Designing a minibinder for an E. coli fructose PTS EIIB domain

The target is the EIIB type-2 domain of the Escherichia coli PTS system fructose-specific EIIB'BC component.

Target sequence: MKTLLIIDANLGQARAYMAKTLLGAAARKAKLEIIDNPNDAEMAIVLGDSIPNDSALNGKNVWLGDISRAVAHPELFLSEAKGHA

Starting binder: GYIVEATENRRFKLSDDIEVFIDINDDSVDVTVKADGQYAYFSAEFEKGSRPVVKVVVEKNEKENTYDISVAIIAYKGDDISFYYWEHSIPILN

Structure prediction before any mutation:
């Protein structure tokens, strides 16, 4: 499942770096492929307080996730995101 | 800010005031961050024979007057992966 990962810039560069690191390592086991091109993605995970008004999200299953949960339990987080898609 | 990565024992001197020590053993990793004479410790235990990847970020937070420390450890053994993550802030003392 090709997945777009969008991280709110207000969450800070350190947390964004760590979320990408931890979710990237966990993605293969969750059978997700985190990608950069929005046109190829069928799902989007948004880390932040709200889902942005962003055309990259058009036509996708969008899941608003908590970054603290993503970094603490990355495998469970991705399993939950995939289940909601 | 500073980002360091290690898969073996390493010591990073990031500035005059900031050092990171990464000690990797068969079944554990110890991370020590020294900043302004203060120490922060992070420890993970895992199955013997695991291969850990350690990542540390240290940022100055001028608004709160702190060093903000993030530590991630990802330990691989076969198909199993163990994840460890901490955040901790310590005051800037000069």
């Amino acid at each position: 499942m090709k997945t777009l990962l969008i991280i709110d810039a207000n969450l800070g560069q350190a947390r964004a770096y760590m979320a990408k690191t931890l979710l990237g390592a966990a993605a293969r086991k969750a059978k997700l492929e985190i990608i950069d091109n929005p046109n190829d993605a069928e799902m989007a995970i948004v880390l932040g307080d709200s889902i942005p008004n962003d055309s990259a999200l058009n036509g996708k299953n969008v899941w608003l996730g908590d970054i603290s949960r993503a970094v603490a339990h990355p495998e469970l987080f991705l399993s939950e995101a995939k289940g909601h898609a | 800010g500073y980002i360091v990565e290690a898969t073996e024992n390493r010591r990073f001197k990031l500035s005059d005031d900031i050092e990171v020590f990464i000690d990797i053993n068969d079944d554990s990793v110890d991370v020590t961050v020294k900043a302004d004479g203060q120490y922060a410790y992070f420890s993970a235990e895992f199955e013997k024979g695991s291969r850990p990847v350690v990542k540390v970020v240290v940022e100055k937070n001028e608004k709160e007057n702190t060093y903000d420390i993030s530590v991630a450890i990802i330990a691989y053994k076969g198909d199993d992966i163990s994840f460890y993550y901490w955040e901790h802030s310590i005051p800037i003392l000069n």

All structures here are computed, and every effect on binding is an estimate from those models, untested by experiment.

1. How does the binder mutation I74→W affect recognition of the target? Predicted recognition suffers, so the starting binder remains the template, the best design so far. On strand 7, both side chains rest against the target's helical T21, L22 and A25. Tryptophan may be too bulky there, though the contacts, which even grow elsewhere, do not explain the loss.

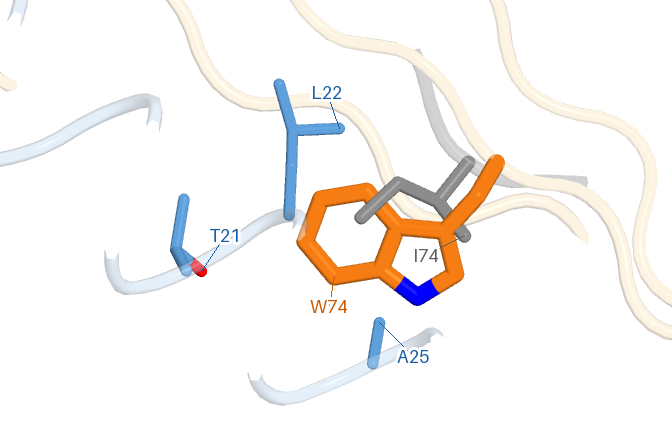
I74→W beside target T21, L22 and A25, with the old side chain gray, the new one orange and target residues blue. Throughout, dashed lines are the polar contacts of just the one model drawn; only those that persist from model to model count as bonds in the text.

2. Does F83→M strengthen binding? No, predicted binding probably weakens, and the template stays. On strand 8, methionine keeps phenylalanine's contacts with target A26, P74 and E75 but trades A25 for L22. A flat ring may fill this patch better than a flexible chain, although contacts also shift elsewhere.

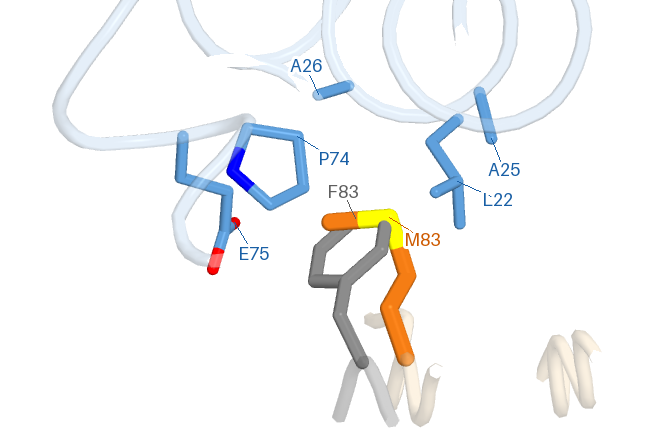
F83→M with target L22, A25, A26, P74 and E75.

3. Does the V57→Q/F83→W design retain less affinity than the template? Yes, it is predicted to retain far less and is dropped. The model can no longer place the binder reliably. Glutamine brings a polar amide where valine, on strand 6, meets target A14, Y17 and M18, while tryptophan may crowd the F83 site. Either could be responsible.

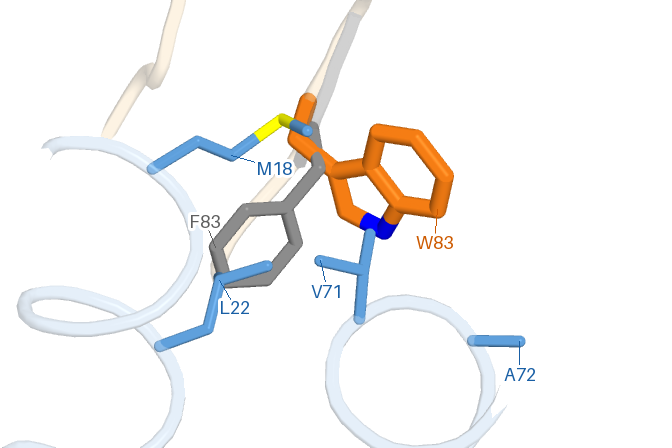
F83→W with target M18, L22, V71 and A72, the old binder overlaid on the new pose.

4. What does I81→S do to recognition? It looks essentially the same in the model, and isoleucine stays. This strand 8 residue only grazes target A25, K29 and E75, and serine still brushes E75, so there is apparently little packing to lose.

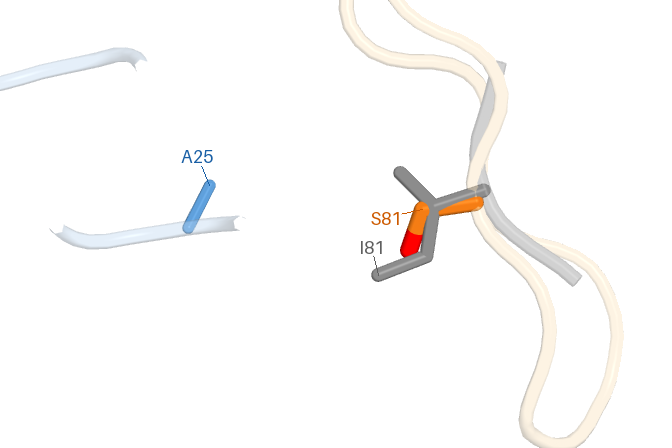
I81→S near target A25.

5. Does V57→I make the binder hold more tightly? Yes, predicted binding strengthens slightly, and this design becomes the template. Isoleucine meets the same target A14, Y17 and M18, perhaps fitting more snugly with its extra carbon. Binder K55 gains a hydrogen bond to target Y17, while binder E59 loses touch with target A14.

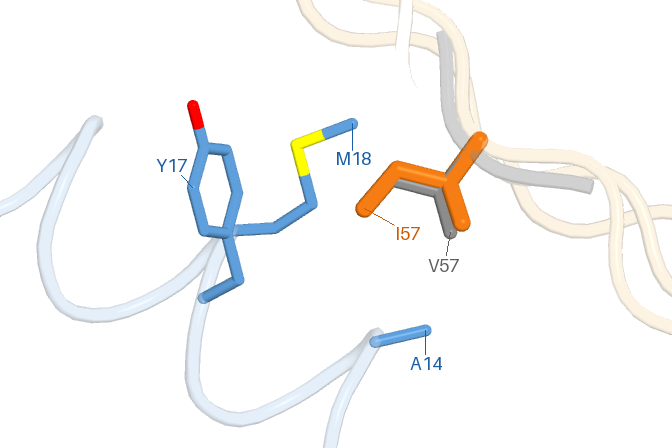
V57→I with target A14, Y17 and M18.

6. Does I57→W leave less affinity than the template has? No, predicted affinity is about the same, and isoleucine is kept. Tryptophan reaches target Q13 and retains A14 and Y17, but both it and binder A72 lose target M18. The gain and losses may cancel.

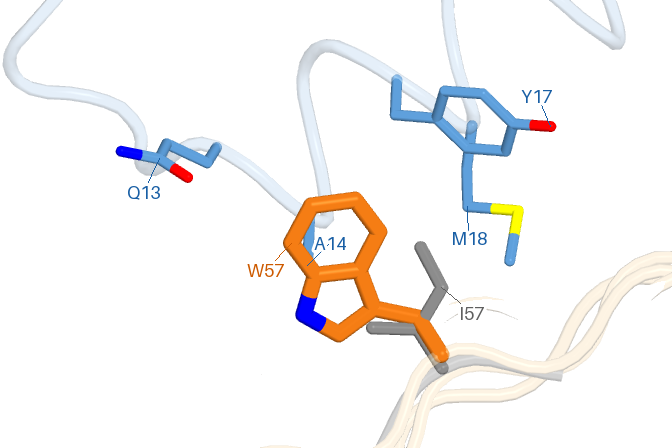
I57→W with target Q13, A14, Y17 and M18.

7. How does recognition respond to E45→K/Y84→F? Modeled recognition hardly changes, and neither mutation is kept. Position 45, on strand 5, has no lasting target contact with either charge. Position 84, on strand 8, goes from no steady contact to skimming target L22. Both seem too peripheral to matter much.

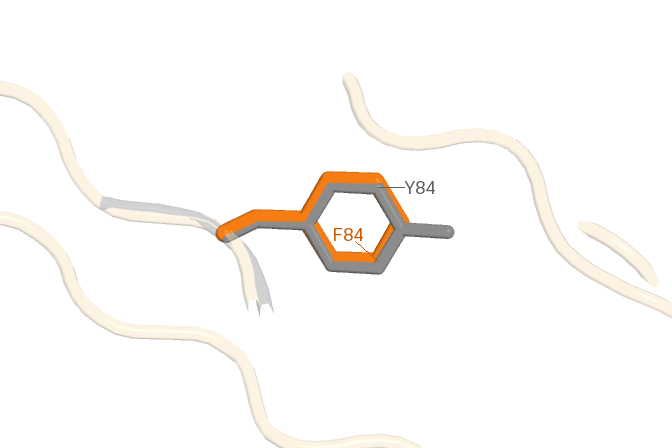
Y84→F, with no target residue near enough to draw.

8. Does Y85→L strengthen binding? No, predicted binding gets far weaker, so tyrosine stays. From strand 8, its ring lies against target M18, L22 and V71, whereas the leucine design finds no dependable binding position. This suggests that the hydrophobic patch needs a broad ring that a shorter, branched chain cannot replace.

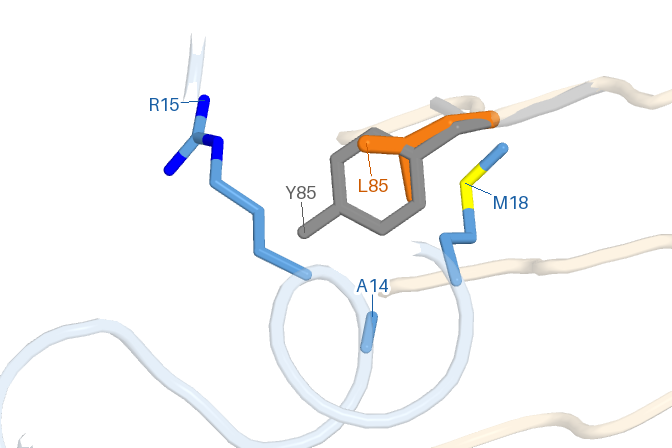
Y85→L with target A14, R15 and M18, the old binder overlaid on the new pose.

9. Does the K55→F design retain less affinity than the template? No, it is expected to retain about the same, and lysine stays. On strand 6, phenylalanine still covers target Y17, M18 and T21 but cannot make lysine's hydrogen bond to Y17. Its nonpolar surface may compensate, amid mixed changes in neighboring contacts.

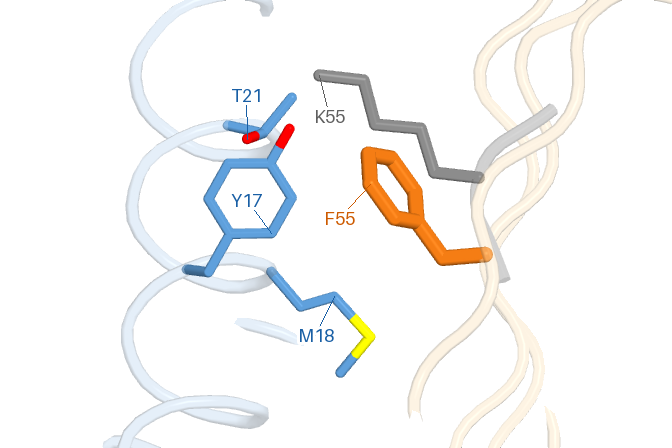
K55→F with target Y17, M18 and T21.

10. What is the effect of I3→L on recognition? Predicted recognition improves slightly, and the mutation joins the template. Both isomers lean on target Y17 from strand 1. Leucine's branching may suit the ring better, but the unchanged contacts do not reveal a cause.

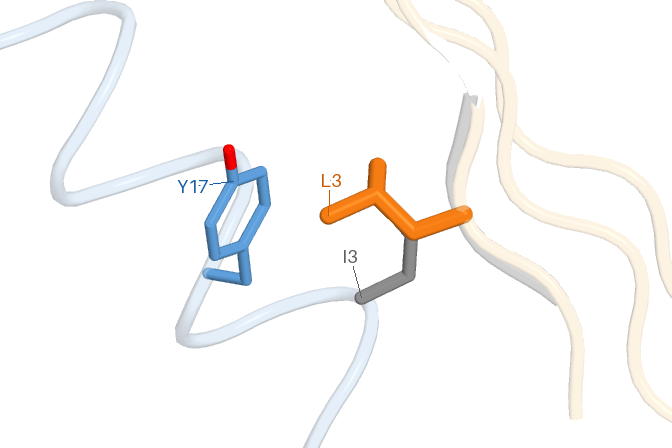
I3→L beside target Y17.

11. Is binding stronger with I81→T? No, computed binding stays about the same, as does the template. Isoleucine brushes target A25 and E75, threonine only E75. A salt bridge from binder D79 to target R28 replaces one from binder D80 to target K29, possibly an even exchange.

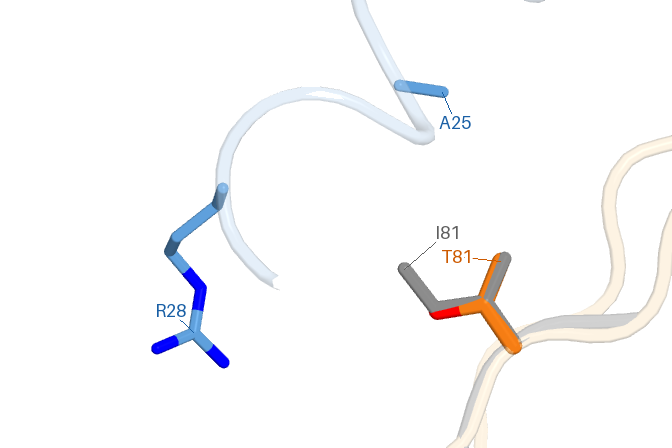
I81→T near target A25 and R28.

12. Does A35→V/K55→R lower affinity relative to the template? No, predicted affinity is similar, and neither mutation is adopted. Position 35, on strand 4, makes no steady target contact either way. Arginine preserves packing against target Y17, M18 and T21 without the hydrogen bond, again suggesting that this bond is dispensable.

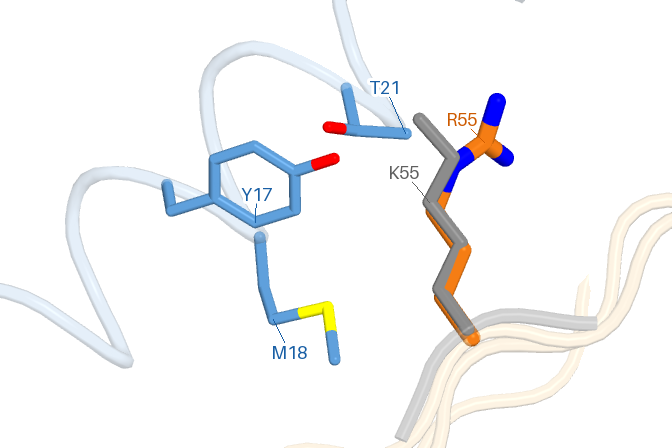
K55→R with target Y17, M18 and T21.

13. How well does the binder recognize the target after V56→R/Y76→I? Predicted recognition suffers greatly, no reliable docking emerges, and the design is discarded. In the template, V56 on strand 6 only grazes target M18, and Y76 on strand 7 only grazes target A25. Such light contacts do not explain the loss. Either mutation might instead disturb the binder's own fold.

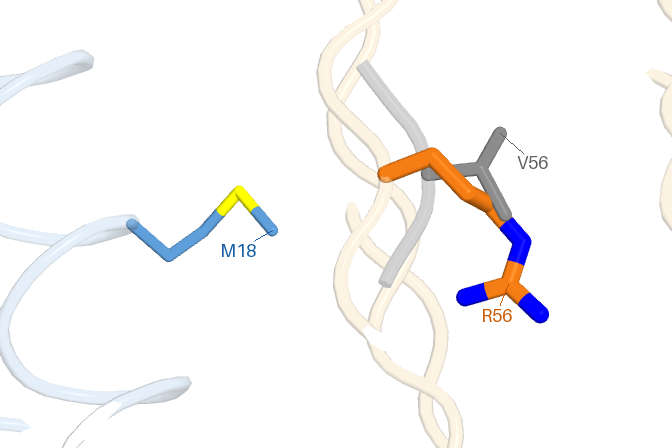
V56→R near target M18.

14. Does K55→H/I57→W strengthen binding? Yes, predicted binding strengthens, and both enter the template. Histidine keeps the packing against target Y17, M18 and T21 and the hydrogen bond to Y17. Tryptophan again swaps target M18 for Q13, and binder A72 picks up target L22. Since I57→W alone is neutral on an earlier template, histidine or the pairing may be responsible, but histidine is never tried alone.

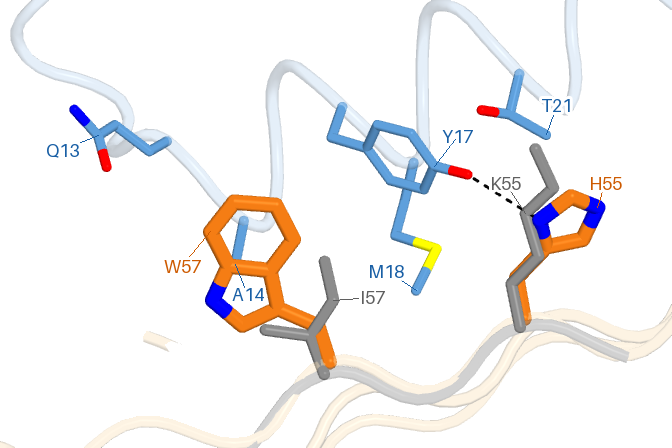
K55→H/I57→W with target Q13, A14, Y17, M18 and T21.

15. Does the H55→D/W57→I design retain less affinity than the template? Yes, far less by prediction, and it is set aside. The binder docks differently: position 55 leaves target Y17, M18 and T21 to hydrogen-bond with the backbone of Q13, A14 and R15, while position 57 moves to target R15. Isoleucine is tolerated at 57 earlier, so suspicion falls on the short, charged aspartate, a poor match for a largely nonpolar patch.

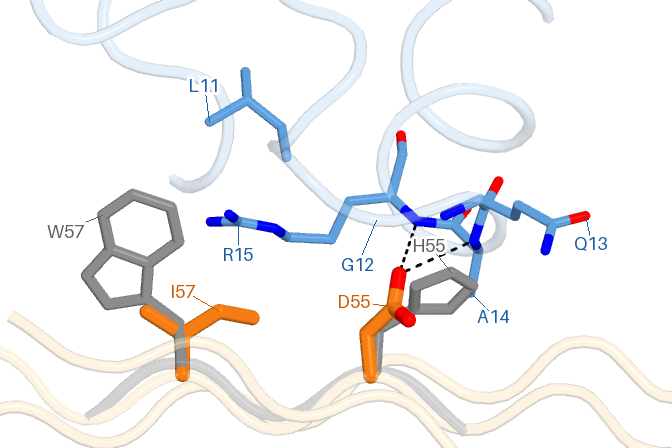
H55→D/W57→I with target L11 through R15, the old binder overlaid on the new pose.

16. What happens to recognition with R11→T/S70→F? It improves in the model, and both mutations carry forward. On strand 7, serine touches only target M18, whereas phenylalanine spans A14, R15 and M18. Position 11, on strand 2, has no steady target contact before or after. The ring's wider coverage is the likelier cause, though no design separates the two.

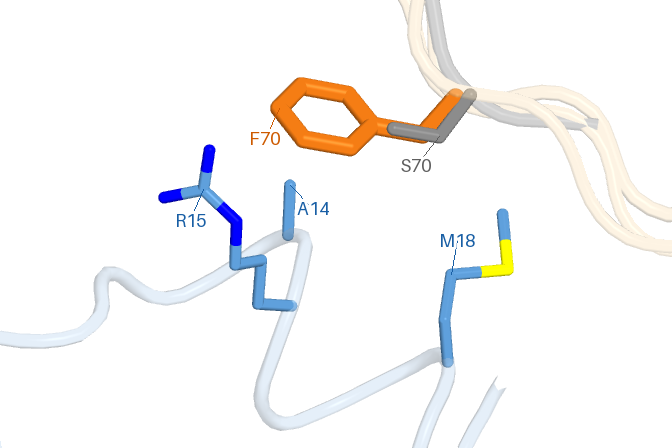
S70→F with target A14, R15 and M18.

17. Does K48→E/F83→Y tighten binding? Yes, slightly, according to the prediction, and both are kept. Tyrosine preserves phenylalanine's contacts, adds target L22 and hydrogen-bonds to target E75. Binder I81 now meets target K29, which loses its salt bridge to binder D80. Loop position 48 makes no steady target contact, so the new hydroxyl plausibly helps, though its effect is not isolated.

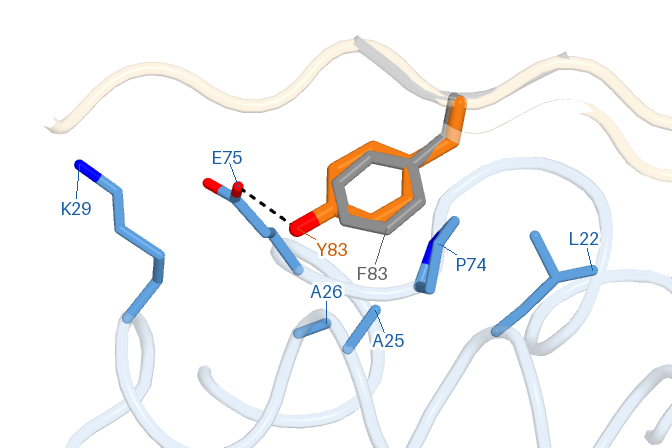
F83→Y with target L22, A25, A26, K29, P74 and E75.

Design 17 is the best overall and is predicted to bind far better than the starting binder. It carries I3→L/R11→T/K48→E/K55→H/V57→W/S70→F/F83→Y.

Final binder: GYLVEATENRTFKLSDDIEVFIDINDDSVDVTVKADGQYAYFSAEFEEGSRPVVHVWVEKNEKENTYDIFVAIIAYKGDDISYYYWEHSIPILN

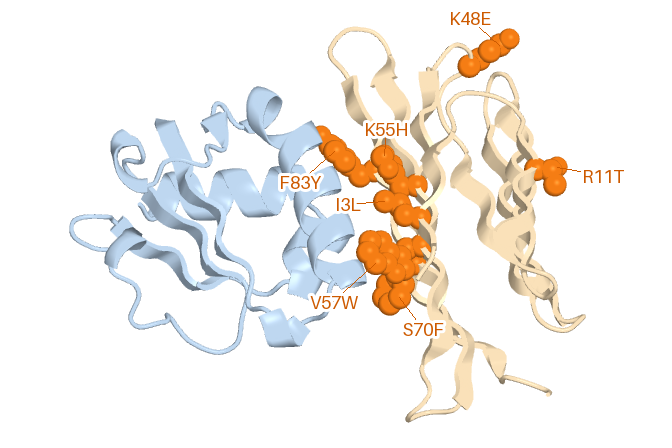
The final complex, with the target pale blue, the binder pale orange and side chains that differ from the start as orange spheres.

For this target, the predictions favor a binder sheet that lays aromatic and aliphatic side chains along the target's helix from Q13 to K29. At the center, they favor tyrosine at binder position 85 over target M18, L22 and V71, and isoleucine at 74 against target T21, L22 and A25. Toward the start of the helix, the preferred binder combination is leucine at 3, histidine at 55, tryptophan at 57 and phenylalanine at 70. At the other end, position 83 suits phenylalanine or tyrosine. Polar links accompany this packing, from binder H55, Y83 and E87 to target Y17, E75 and R15, respectively.

The predictions argue against tryptophan at 74, leucine at 85 and probably methionine at 83. They strongly disfavor V57→Q/F83→W, V56→R/Y76→I and H55→D/W57→I, each of which puts a new polar or charged group on strand 6, although the partner mutations may share the blame. The changes tried at binder positions 35, 45, 81 and 84 make little predicted difference.